# Fitting an antibody to a LysR regulator from Francisella

How does an antibody grip a surface where tyrosine rings and aliphatic side chains lie among charged groups and exposed backbone? It has to cover the nonpolar parts while leaving the polar ones suitable partners. That is the problem posed by this largely helical site on a LysR-family transcriptional regulator from Francisella.

The target sequence, which may be one domain of the protein: MSQTFEKVVDKNVIEGTRYFISLVDLGSYTAVKNYYSVEISTVRNKLELLESYLGVKLTTPSRNKIDITDDGKKYYLSCNKARLYSQCLY

The starting antibody Fv: VH: QVQLKESGPGLVAPSQSLSITCTVSGFSLTDQGVHWVRQPPGKGLEWLGIIFRLGRTLYDSALMSRLSISKDNSKSQVFLKMNSLQSTDTAMYYCASLNYGDGIGLEYWGQGTLVTVSA VL: DVLMTQTPLSLPVSLGDQASISCRSSQILVNFAGVTQLEWYLQKPGQSPKLLIYKVSNRYSGVPDRFSGSGSGTDFTLKISGVEAEDLGVYYCFQNTRPPFTFGGGTQLEIK

Backbone model:
């Protein structure tokens, strides 16, 4: 029985990537919290798991505002337009 | 006070390209995204796409081959370009801002600009 | 893509009546975070749409409490208790749960 792309690939990497893209697109942890109705700690934890998997930092510590690293910018830009958002690599 | 205003060509011939400018004030395009929505006369609303604060875009699937959204942050302008126009592209075109404060959708809308595609 | 189907297309009411508008999605509207982003807009003649409800049931600032939204999964409802003349116009549901985002076809609320 085949699984969806999300189920075959590490779920934490997929969720972490989606939270990261959303953080960059929406501009703050508070915006993501309100958009998805999740706690900021959940968002931070999923991002940390993604960073551990990738071996790089994508953001720098901040209170509620996003400050992304150069590796974060590269990862963000590797994710393309709407039809390819589910196919974002790395 | 947040405001958005669309400016378009009015009348355009078939097979040509459409360019519409949305000029925003009261917020920075580096902080908020902007949606595009259209409404053919006497018909419903159609979502076209969004450009996010750092430039990533999402588009309607049926239109994405003809549609491009871009912006100039320093001029507070968002651009909609659509190629290969047909009469079915006749519509009122709106831009609307994405609200981040409460996880809300399309809080602020422009007044719209009518584009008529006719020979 | 998610198709949003609104019913009825036209809803004649008397002032003071309750109105109920249905919006049905072709897929279960839940994003990866378990959240449903479903909104309701009112468009009066000659005006841009105005936001009424977001995230299924939350009233936007300044929206009277006679407006309420509910639903889950594929079935969503906007109710207006005690319809007033200012409530007349076309109502649209909008999902921004799963790209591409989509509007319902609209429901015209009008006086009998």
């Amino acid at each position: 029985m085949s699984q969806t792309f999300e189920k075959v690939v590490d779920k934490n990497v997929i969720e972490g990537t989606r939270y990261f893209i959303s953080l960059v697109d929406l501009g703050s942890y508070t915006a993501v919290k309100n958009y998805y109705s999740v706690e900021i700690s959940t968002v931070r934890n999923k991002l940390e798991l993604l960073e551990s998997y990738l071996g790089v930092k994508l953001t720098t510590p901040s209170r509620n505002k996003i400050d992304i690293t150069d590796d974060g910018k590269k990862y963000y830009l590797s994710c393309n337009k709407a039809r390819l958002y589910s196919q974002c690599l790395y | 006070q947040v405001q958005l205003k669309e400016s378009g060509p009015g009348l355009v011939a078939p097979s040509q390209s459409l360019s519409i400018t949305c000029t925003v004030s009261g917020f920075s395009l580096t902080d908020q995204g902007v949606h595009w929505v259209r409404q053919p006369p006497g018909k419903g609303l159609e979502w076209l796409g969004i450009i996010f604060r750092l430039g990533r875009t999402l588009y309607d699937s049926a239109l994405m081959s003809r549609l491009s959204i871009s912006k100039d942050n320093s001029k507070s302008q968002v651009f909609l370009k659509m190629n290969s126009l047909q009469s079915t592209d006749t519509a009122m075109y709106y831009c609307a801002s994405l609200n981040y404060g409460d996880g809300i959708g399309l809080e602020y809308w422009g007044q719209g600009t009518l584009v008529t595609v006719s020979a | 893509d998610v198709l949003m189907t609104q019913t009825p297309l036209s809803l004649p009411v008397s002032l003071g009546d309750q109105a109920s508008i249905s919006c049905r999605s072709s897929q279960i509207l839940v994003n990866f975070a378990g959240v449903t982003q479903l909104e309701w807009y009112l468009q009066k003649p000659g005006q841009s749409p105005k936001l009424l409800i977001y995230k299924v049931s939350n009233r936007y600032s300044g929206v009277p409490d006679r407006f309420s939204g509910s639903g889950s999964g594929t079935d969503f409802t906007l109710k207006i208790s005690g319809v007033e003349a200012e409530d007349l116009g076309v109502y649209y549901c909008f999902q921004n749960t799963r790209p591409p985002f989509t509007f319902g076809g609209g429901t015209q609320l009008e006086i009998k």

Every structure and outcome here is a computed prediction, with nothing measured in an assay. H: and L: mark the antibody's heavy and light chains, and unprefixed residues belong to the target. Numbering runs sequentially along each chain, without an antibody numbering scheme.

At the outset, the heavy-chain loop CDR-H2 lies against Val24 and Asp25, CDR-H3 reaches Leu26 and Asn34, and the light chain gathers around Tyr35 and Tyr36. Each mutant is made from the running best and compared with it.

## Mutant 1

Is L:Gln37 to Asn predicted to strengthen or weaken binding?

Result: Neither; predicted binding stays about the same. Both amides pack against Tyr35 and hydrogen-bond to its backbone, so the shorter side chain does the same job in CDR-L1. The starting design remains the running best.

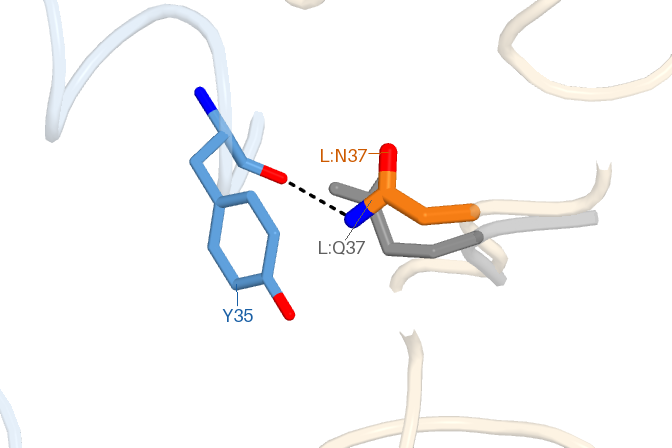
L:Gln37 to Asn beside Tyr35, with the old side chain gray, the new one orange and the target blue. Only one of the repeated predictions is pictured each time, with dashes for its possible hydrogen bonds; a bond that most other predictions lack is treated as absent in the text.

## Mutant 2

Are H:Gly101 to Met, L:Asn31 to Tyr and L:Phe101 to Tyr a good idea or a bad one?

Result: Bad; predicted binding falls sharply, and the set is dropped. Beforehand, H:Gly101 makes a backbone hydrogen bond to Asn34, L:Asn31 rests on Tyr36, and L:Phe101 has no steady contact. All three grow, so crowding is plausible, but the mutant has no reliable modelled placement to inspect.

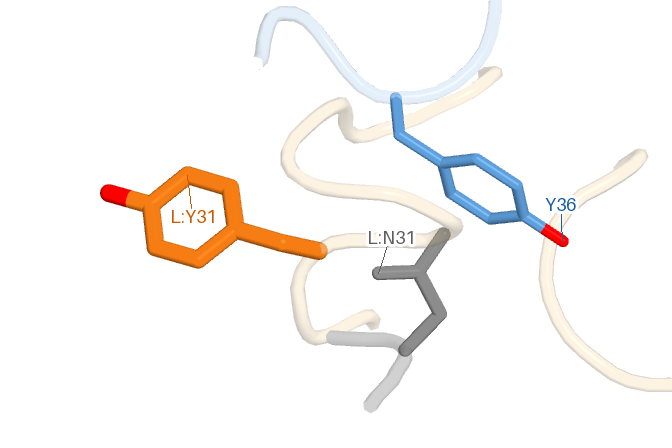
L:Asn31 to Tyr near Tyr36, overlaid on the earlier design's pose.

## Mutant 3

What is the verdict on H:Thr57 to Ala, H:Gly101 to Asp and L:Ala33 to Asn: tighter, looser or the same?

Result: About the same, by prediction, so none is kept. H:Asp101 retains the Asn34 bond and adds one to Ser28, while L:Asn33 stays on Tyr36 and bonds to its backbone. Position H:57 remains off the interface. Elsewhere, H:Asp31 gains a salt bridge to Lys65 and H:Arg56 leaves Ile21. Extra polar contacts bring no net gain here, perhaps because they replace bonds to water.

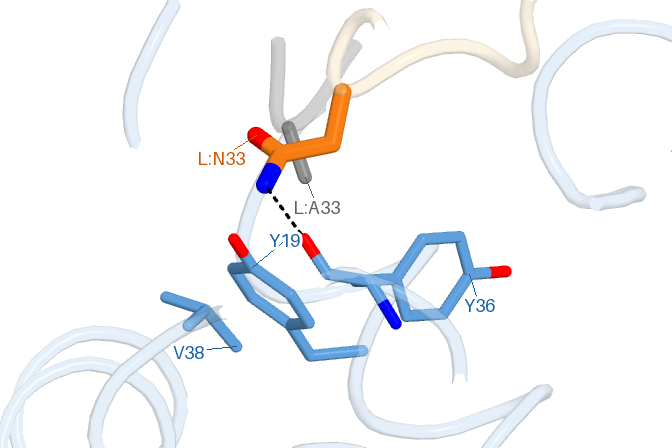
L:Ala33 to Asn with Tyr19, Tyr36 and Val38.

## Mutant 4

Would H:Leu58 to Ala, L:Val35 to Asn and L:Pro99 to Gly let the mutant outcompete the running best?

Result: Plausibly not; their predicted binding is evenly matched, and the running best stays. H:Ala58 packs on Leu89 where leucine only grazed Tyr85. L:Asn35 keeps valine's contact with Tyr36 and adds a bond to its backbone. L:Gly99 comes just within reach of residues 88 to 90, and H:Tyr100 picks up Tyr35, all without overall benefit.

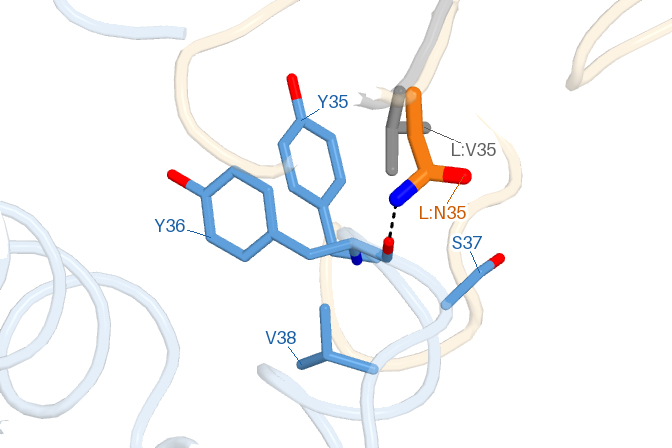
L:Val35 to Asn with Tyr35, Tyr36, Ser37 and Val38.

## Mutant 5

Are H:Asp102 to Thr and L:Val35 to Ala predicted to strengthen or weaken binding?

Result: They are predicted to strengthen it, and both carry forward. The contacts do not explain why. Position H:102 loses its faint touch on Asn34, L:Ala35 packs on Tyr36 as valine did, and L:Lys55 loses a hydrogen bond to Ser37. Shedding charge or bulk may help, but the two effects cannot be separated.

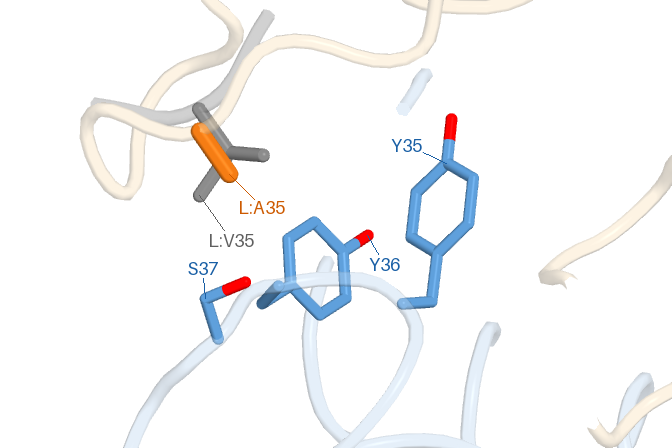
L:Val35 to Ala with Tyr35, Tyr36 and Ser37.

## Mutant 6

On this background, is L:Gln37 to Asn a good idea or a bad one?

Result: Good; predicted affinity rises, and the mutation is kept. Again, both amides lie against Tyr35 and bond to its backbone. Since this swap was neutral in mutant 1, its value seems to depend on context, possibly on the smaller neighbour at L:35.

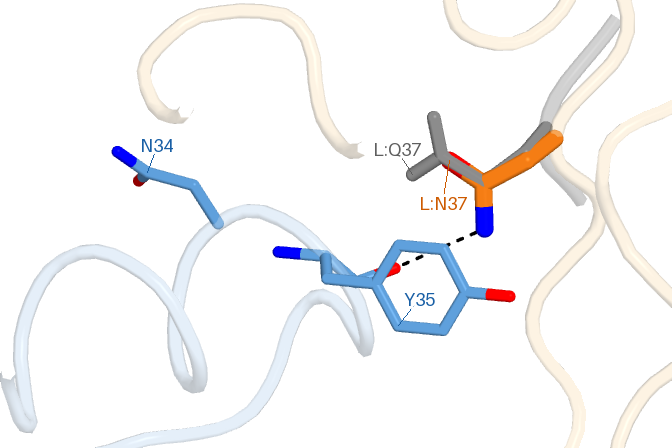
L:Gln37 to Asn with Asn34 and Tyr35.

## Mutant 7

Does L:Ala33 to Asp make binding tighter, looser or the same?

Result: Much looser, by prediction, so alanine stays. The aspartate keeps the Tyr36 contact, adds Val38 and hydrogen-bonds to Tyr19. One bond probably cannot repay the cost of partly burying a charge among these side chains. Similarly sized but neutral asparagine was tolerated in mutant 3, albeit with other mutations.

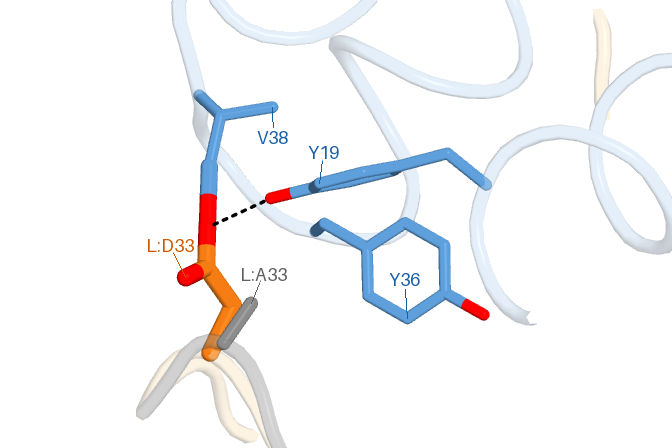
L:Ala33 to Asp among Tyr19, Tyr36 and Val38.

## Mutant 8

Would the H:Leu58 to Ile mutant outcompete the running best?

Result: Plausibly not; the two look level in predicted binding, and leucine stays. A glancing contact with Leu89 becomes one with Tyr90, suggesting a peripheral position. The salt bridge from H:Asp31 to Lys65 reappears without evident benefit.

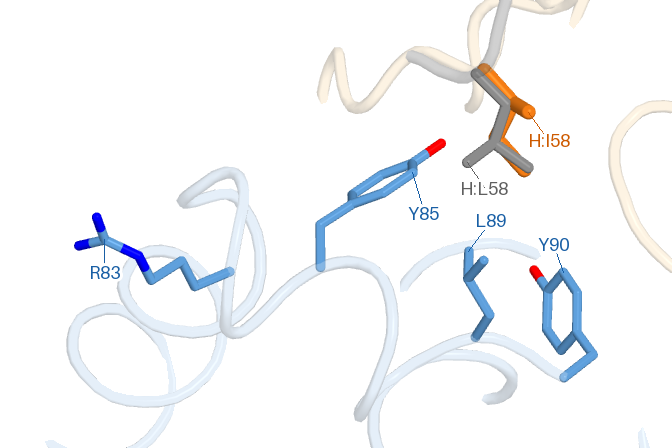
H:Leu58 to Ile with Arg83, Tyr85, Leu89 and Tyr90.

## Mutant 9

Are H:Tyr100 to Met and L:Asn37 to Met predicted to strengthen or weaken binding?

Result: They are predicted to weaken it greatly, and both are discarded. The CDR-H3 tyrosine packed on Leu26 and Ala31, whereas methionine only brushes Leu26. L:Met37 still meets Tyr35 but has no amide to bond to its backbone. Either loss could be responsible, and new heavy-chain bonds to Lys65 and Tyr76 do not compensate.

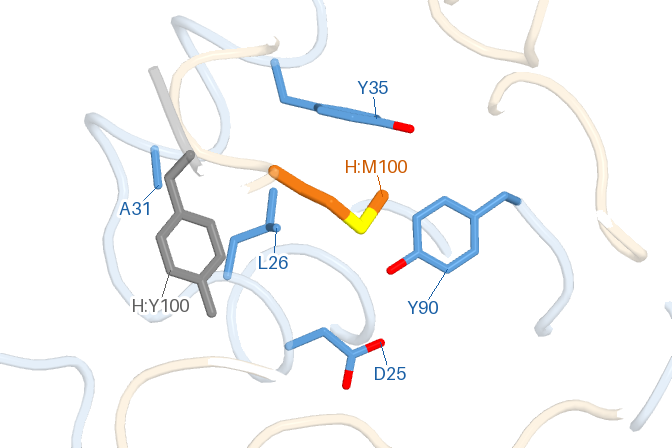
H:Tyr100 to Met with Asp25, Leu26, Ala31, Tyr35 and Tyr90.

## Mutant 10

Are H:Arg56 to Gly, H:Leu98 to Ile and L:Phe32 to Trp a good idea or a bad one?

Result: Bad; predicted binding drops, and none is kept. Glycine gives up arginine's salt bridge to Asp25, its bond to the Cys88 backbone and its packing on Ile21 and Tyr76, leaving a backbone bond to Tyr76. H:Ile98 loses a slight touch on Leu26. L:Trp32 preserves phenylalanine's contacts and adds a hydrogen bond to Tyr36. The antibody also shifts, pulling H:Phe52 off Tyr90 and H:Tyr100 off Leu26 and Ala31. Losing the arginine is a likely cause, though it is not tested alone.

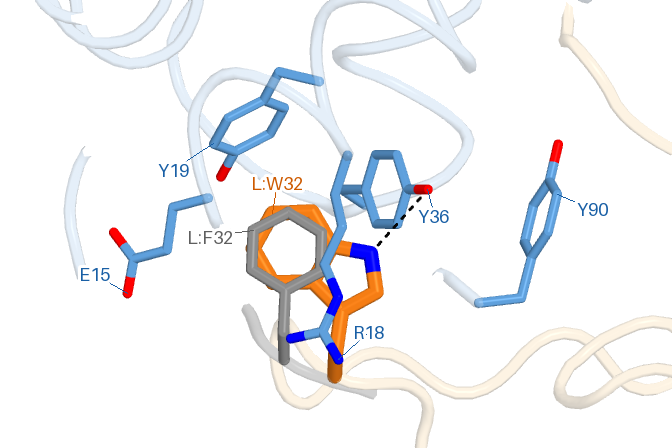
L:Phe32 to Trp with Glu15, Arg18, Tyr19, Tyr36 and Tyr90.

## Mutant 11

What is the verdict on H:Arg56 to Met, H:Ile104 to Met and L:Phe32 to Leu: tighter, looser or the same?

Result: Far looser, by prediction, and the set is dropped. No dependable bound structure emerges, so only the old contacts offer clues. The mutations remove the charge facing Asp25, the branched side chain on Leu26, Tyr35 and Tyr90, and the ring against Glu15, Arg18, Tyr19 and Tyr36. Any of these could matter.

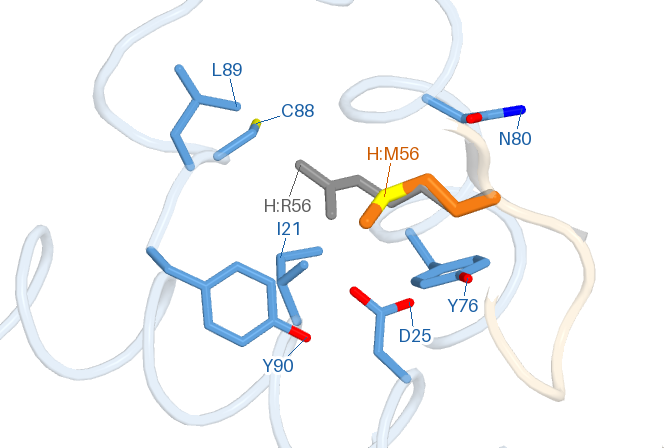
H:Arg56 to Met near Ile21, Asp25, Tyr76 and Cys88, overlaid on the earlier design's pose.

## Mutant 12

Would H:Phe52 to Lys with H:Leu54 to Val outcompete the running best?

Result: No, it is predicted to lose by a wide margin, and neither mutation is kept. Lysine forms a salt bridge with Asp25 but loses phenylalanine's packing on Tyr90. H:Val54 still touches Val24 and Tyr76, while H:Arg56 leaves Ile21. Asp25 already pairs with that arginine, so a second positive charge may be poor compensation for the ring.

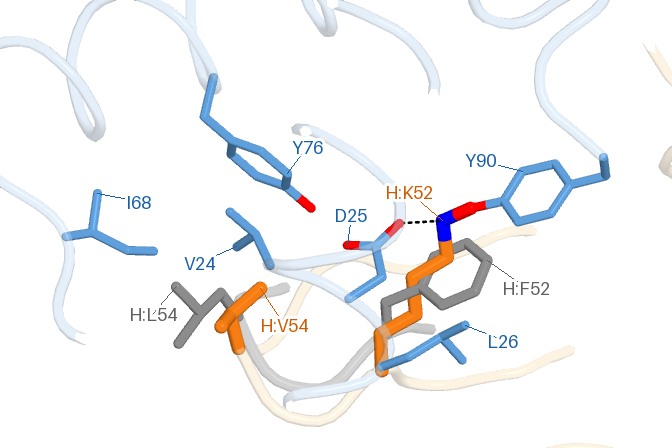
H:Phe52 to Lys and H:Leu54 to Val with Val24, Asp25, Tyr76 and Tyr90.

## Mutant 13

Is H:Phe52 to Tyr predicted to strengthen or weaken binding?

Result: It is predicted to weaken it, so phenylalanine stays. Tyrosine holds on to Asp25 but loses Tyr90, despite differing only by a hydroxyl. This single mutation suggests a close fit that suits a plain nonpolar ring. The returning bridge from H:Asp31 to Lys65 does not rescue it.

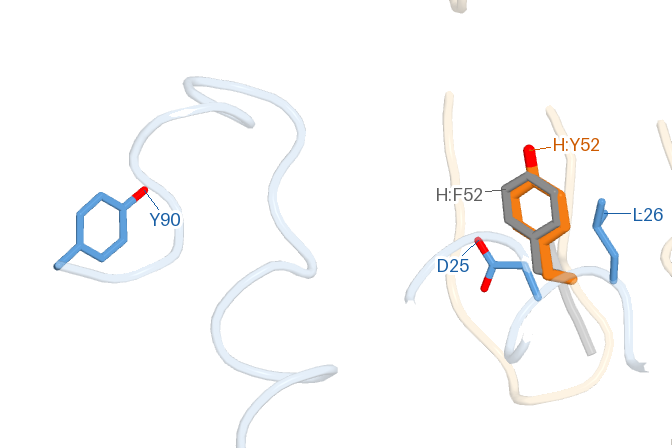
H:Phe52 to Tyr with Asp25, Leu26 and Tyr90.

## Mutant 14

Are H:Asp31 to Glu, H:Phe52 to Leu and H:Tyr100 to Trp a good idea or a bad one?

Result: Bad; predicted affinity falls, and all are discarded. H:Glu31 skims Leu26 as aspartate did. H:Leu52 keeps Asp25 but misses Tyr90, and H:Trp100 trades Leu26 and Ala31 for Ser28. H:Arg56 also loses Ile21. The reduced nonpolar packing plausibly outweighs a regained backbone bond from H:Gly101 to Asn34.

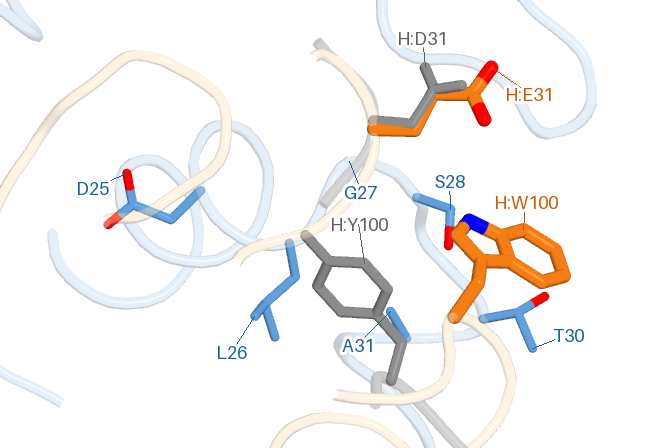
H:Tyr100 to Trp and H:Asp31 to Glu with Leu26, Ser28 and Ala31.

## Mutant 15

Do H:Leu54 to Met, H:Gly55 to Trp and L:Pro99 to Gly make binding tighter, looser or the same?

Result: Tighter, by prediction, and all three carry forward. Methionine packs on Val24 and Tyr76 like leucine, and position H:55 has no steady target contact before or after. In CDR-L3, glycine turns proline's marginal touch on Tyr90 into a hydrogen bond between backbones, perhaps helped by its flexibility and free NH. It cannot take sole credit, and mutant 4 contained it without improving.

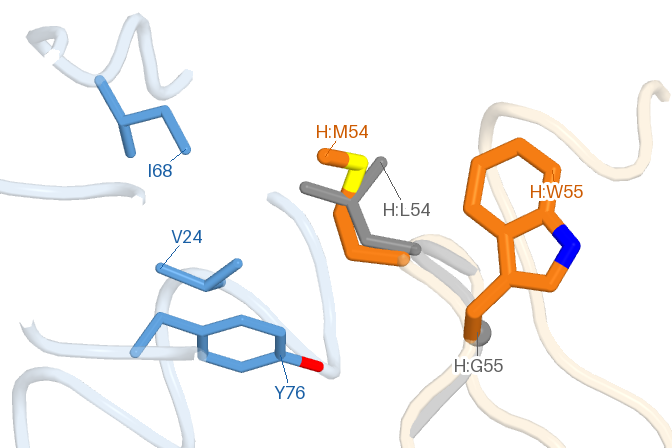
H:Leu54 to Met and H:Gly55 to Trp with Val24, Ile68 and Tyr76.

## Mutant 16

Would H:Phe52 to Leu with L:Asn31 to His outcompete the running best?

Result: No, it is expected to lose, and both are dropped. Phenylalanine by now spans Asp25, Leu26 and Tyr90, while leucine reaches only Asp25. Histidine keeps asparagine's contact with Tyr36, but L:Ala35 loses that ring, and H:Arg56 comes off Ile21 and Tyr76. The blame is uncertain, though every replacement of H:Phe52 has lost Tyr90.

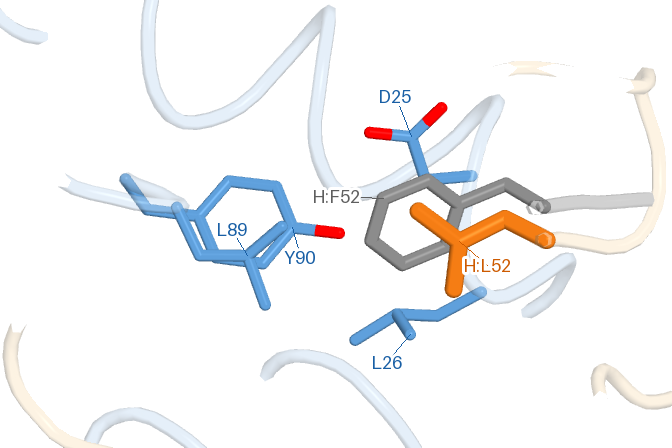
H:Phe52 to Leu with Asp25, Leu26, Leu89 and Tyr90.

## Mutant 17

Are H:Met54 to Leu and L:Thr97 to Asn predicted to strengthen or weaken binding?

Result: They are predicted to weaken it, so neither is kept. Leucine retains Val24 but exchanges Tyr76 for Ile68. L:Asn97 only grazes Tyr35 and Tyr90, losing the bond that threonine's backbone made to Tyr35. Either change might account for the decline.

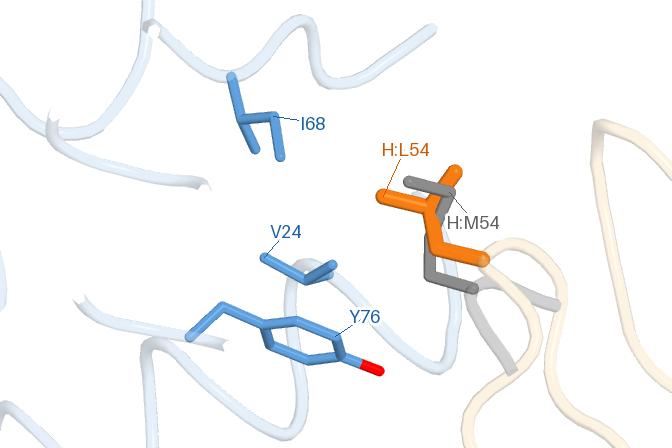
H:Met54 to Leu with Val24, Ile68 and Tyr76.

## What does this target want from a binder?

The overall best is mutant 15, which has a confidently modelled interface and far better predicted binding than the start. It carries H:Leu54 to Met, H:Gly55 to Trp, H:Asp102 to Thr, L:Val35 to Ala, L:Gln37 to Asn and L:Pro99 to Gly.

Its sequence: VH: QVQLKESGPGLVAPSQSLSITCTVSGFSLTDQGVHWVRQPPGKGLEWLGIIFRMWRTLYDSALMSRLSISKDNSKSQVFLKMNSLQSTDTAMYYCASLNYGTGIGLEYWGQGTLVTVSA VL: DVLMTQTPLSLPVSLGDQASISCRSSQILVNFAGATNLEWYLQKPGQSPKLLIYKVSNRYSGVPDRFSGSGSGTDFTLKISGVEAEDLGVYYCFQNTRGPFTFGGGTQLEIK

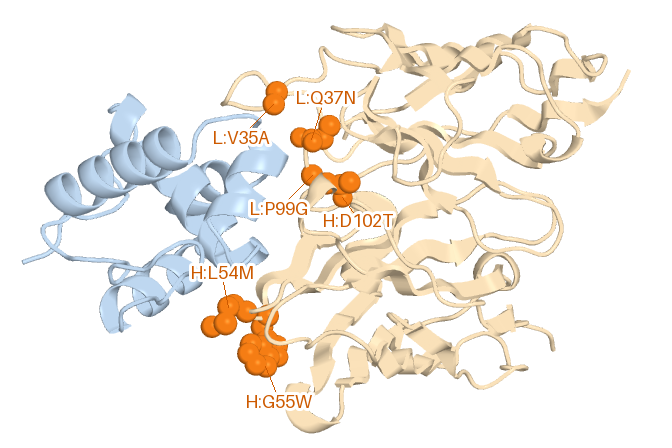
The whole final complex, with the target pale blue, the binder pale orange and side chains that differ from the start as orange spheres.

On the heavy chain, the predictions favor phenylalanine at H:52 across Asp25, Leu26 and Tyr90, and arginine at H:56 to pair with Asp25 and pack on Ile21 and Tyr76. Nonpolar H:Met54 covers Val24 and Tyr76, H:Tyr100 rests on Ala31, and H:Ile104 joins Leu26, Tyr35 and Tyr90. H:Arg53, never varied, bonds to the Val24 backbone.

On the light chain, they favor a ring at L:32 against Tyr19 and Tyr36, small uncharged residues at L:33 and L:35, and a short amide at L:37 for the Tyr35 backbone. CDR-L3 contributes through its own backbone, with L:Asn96 and L:Thr97 bonding to Tyr35 and L:Gly99 to Tyr90. Many of these preferences rest on combined mutations and remain tentative.

The clearest things to avoid are a negative charge at L:33 and an added hydroxyl at H:52. More broadly, the predictions favor preserving the packing around the target's tyrosines and Leu26 over trading it for another hydrogen bond or salt bridge.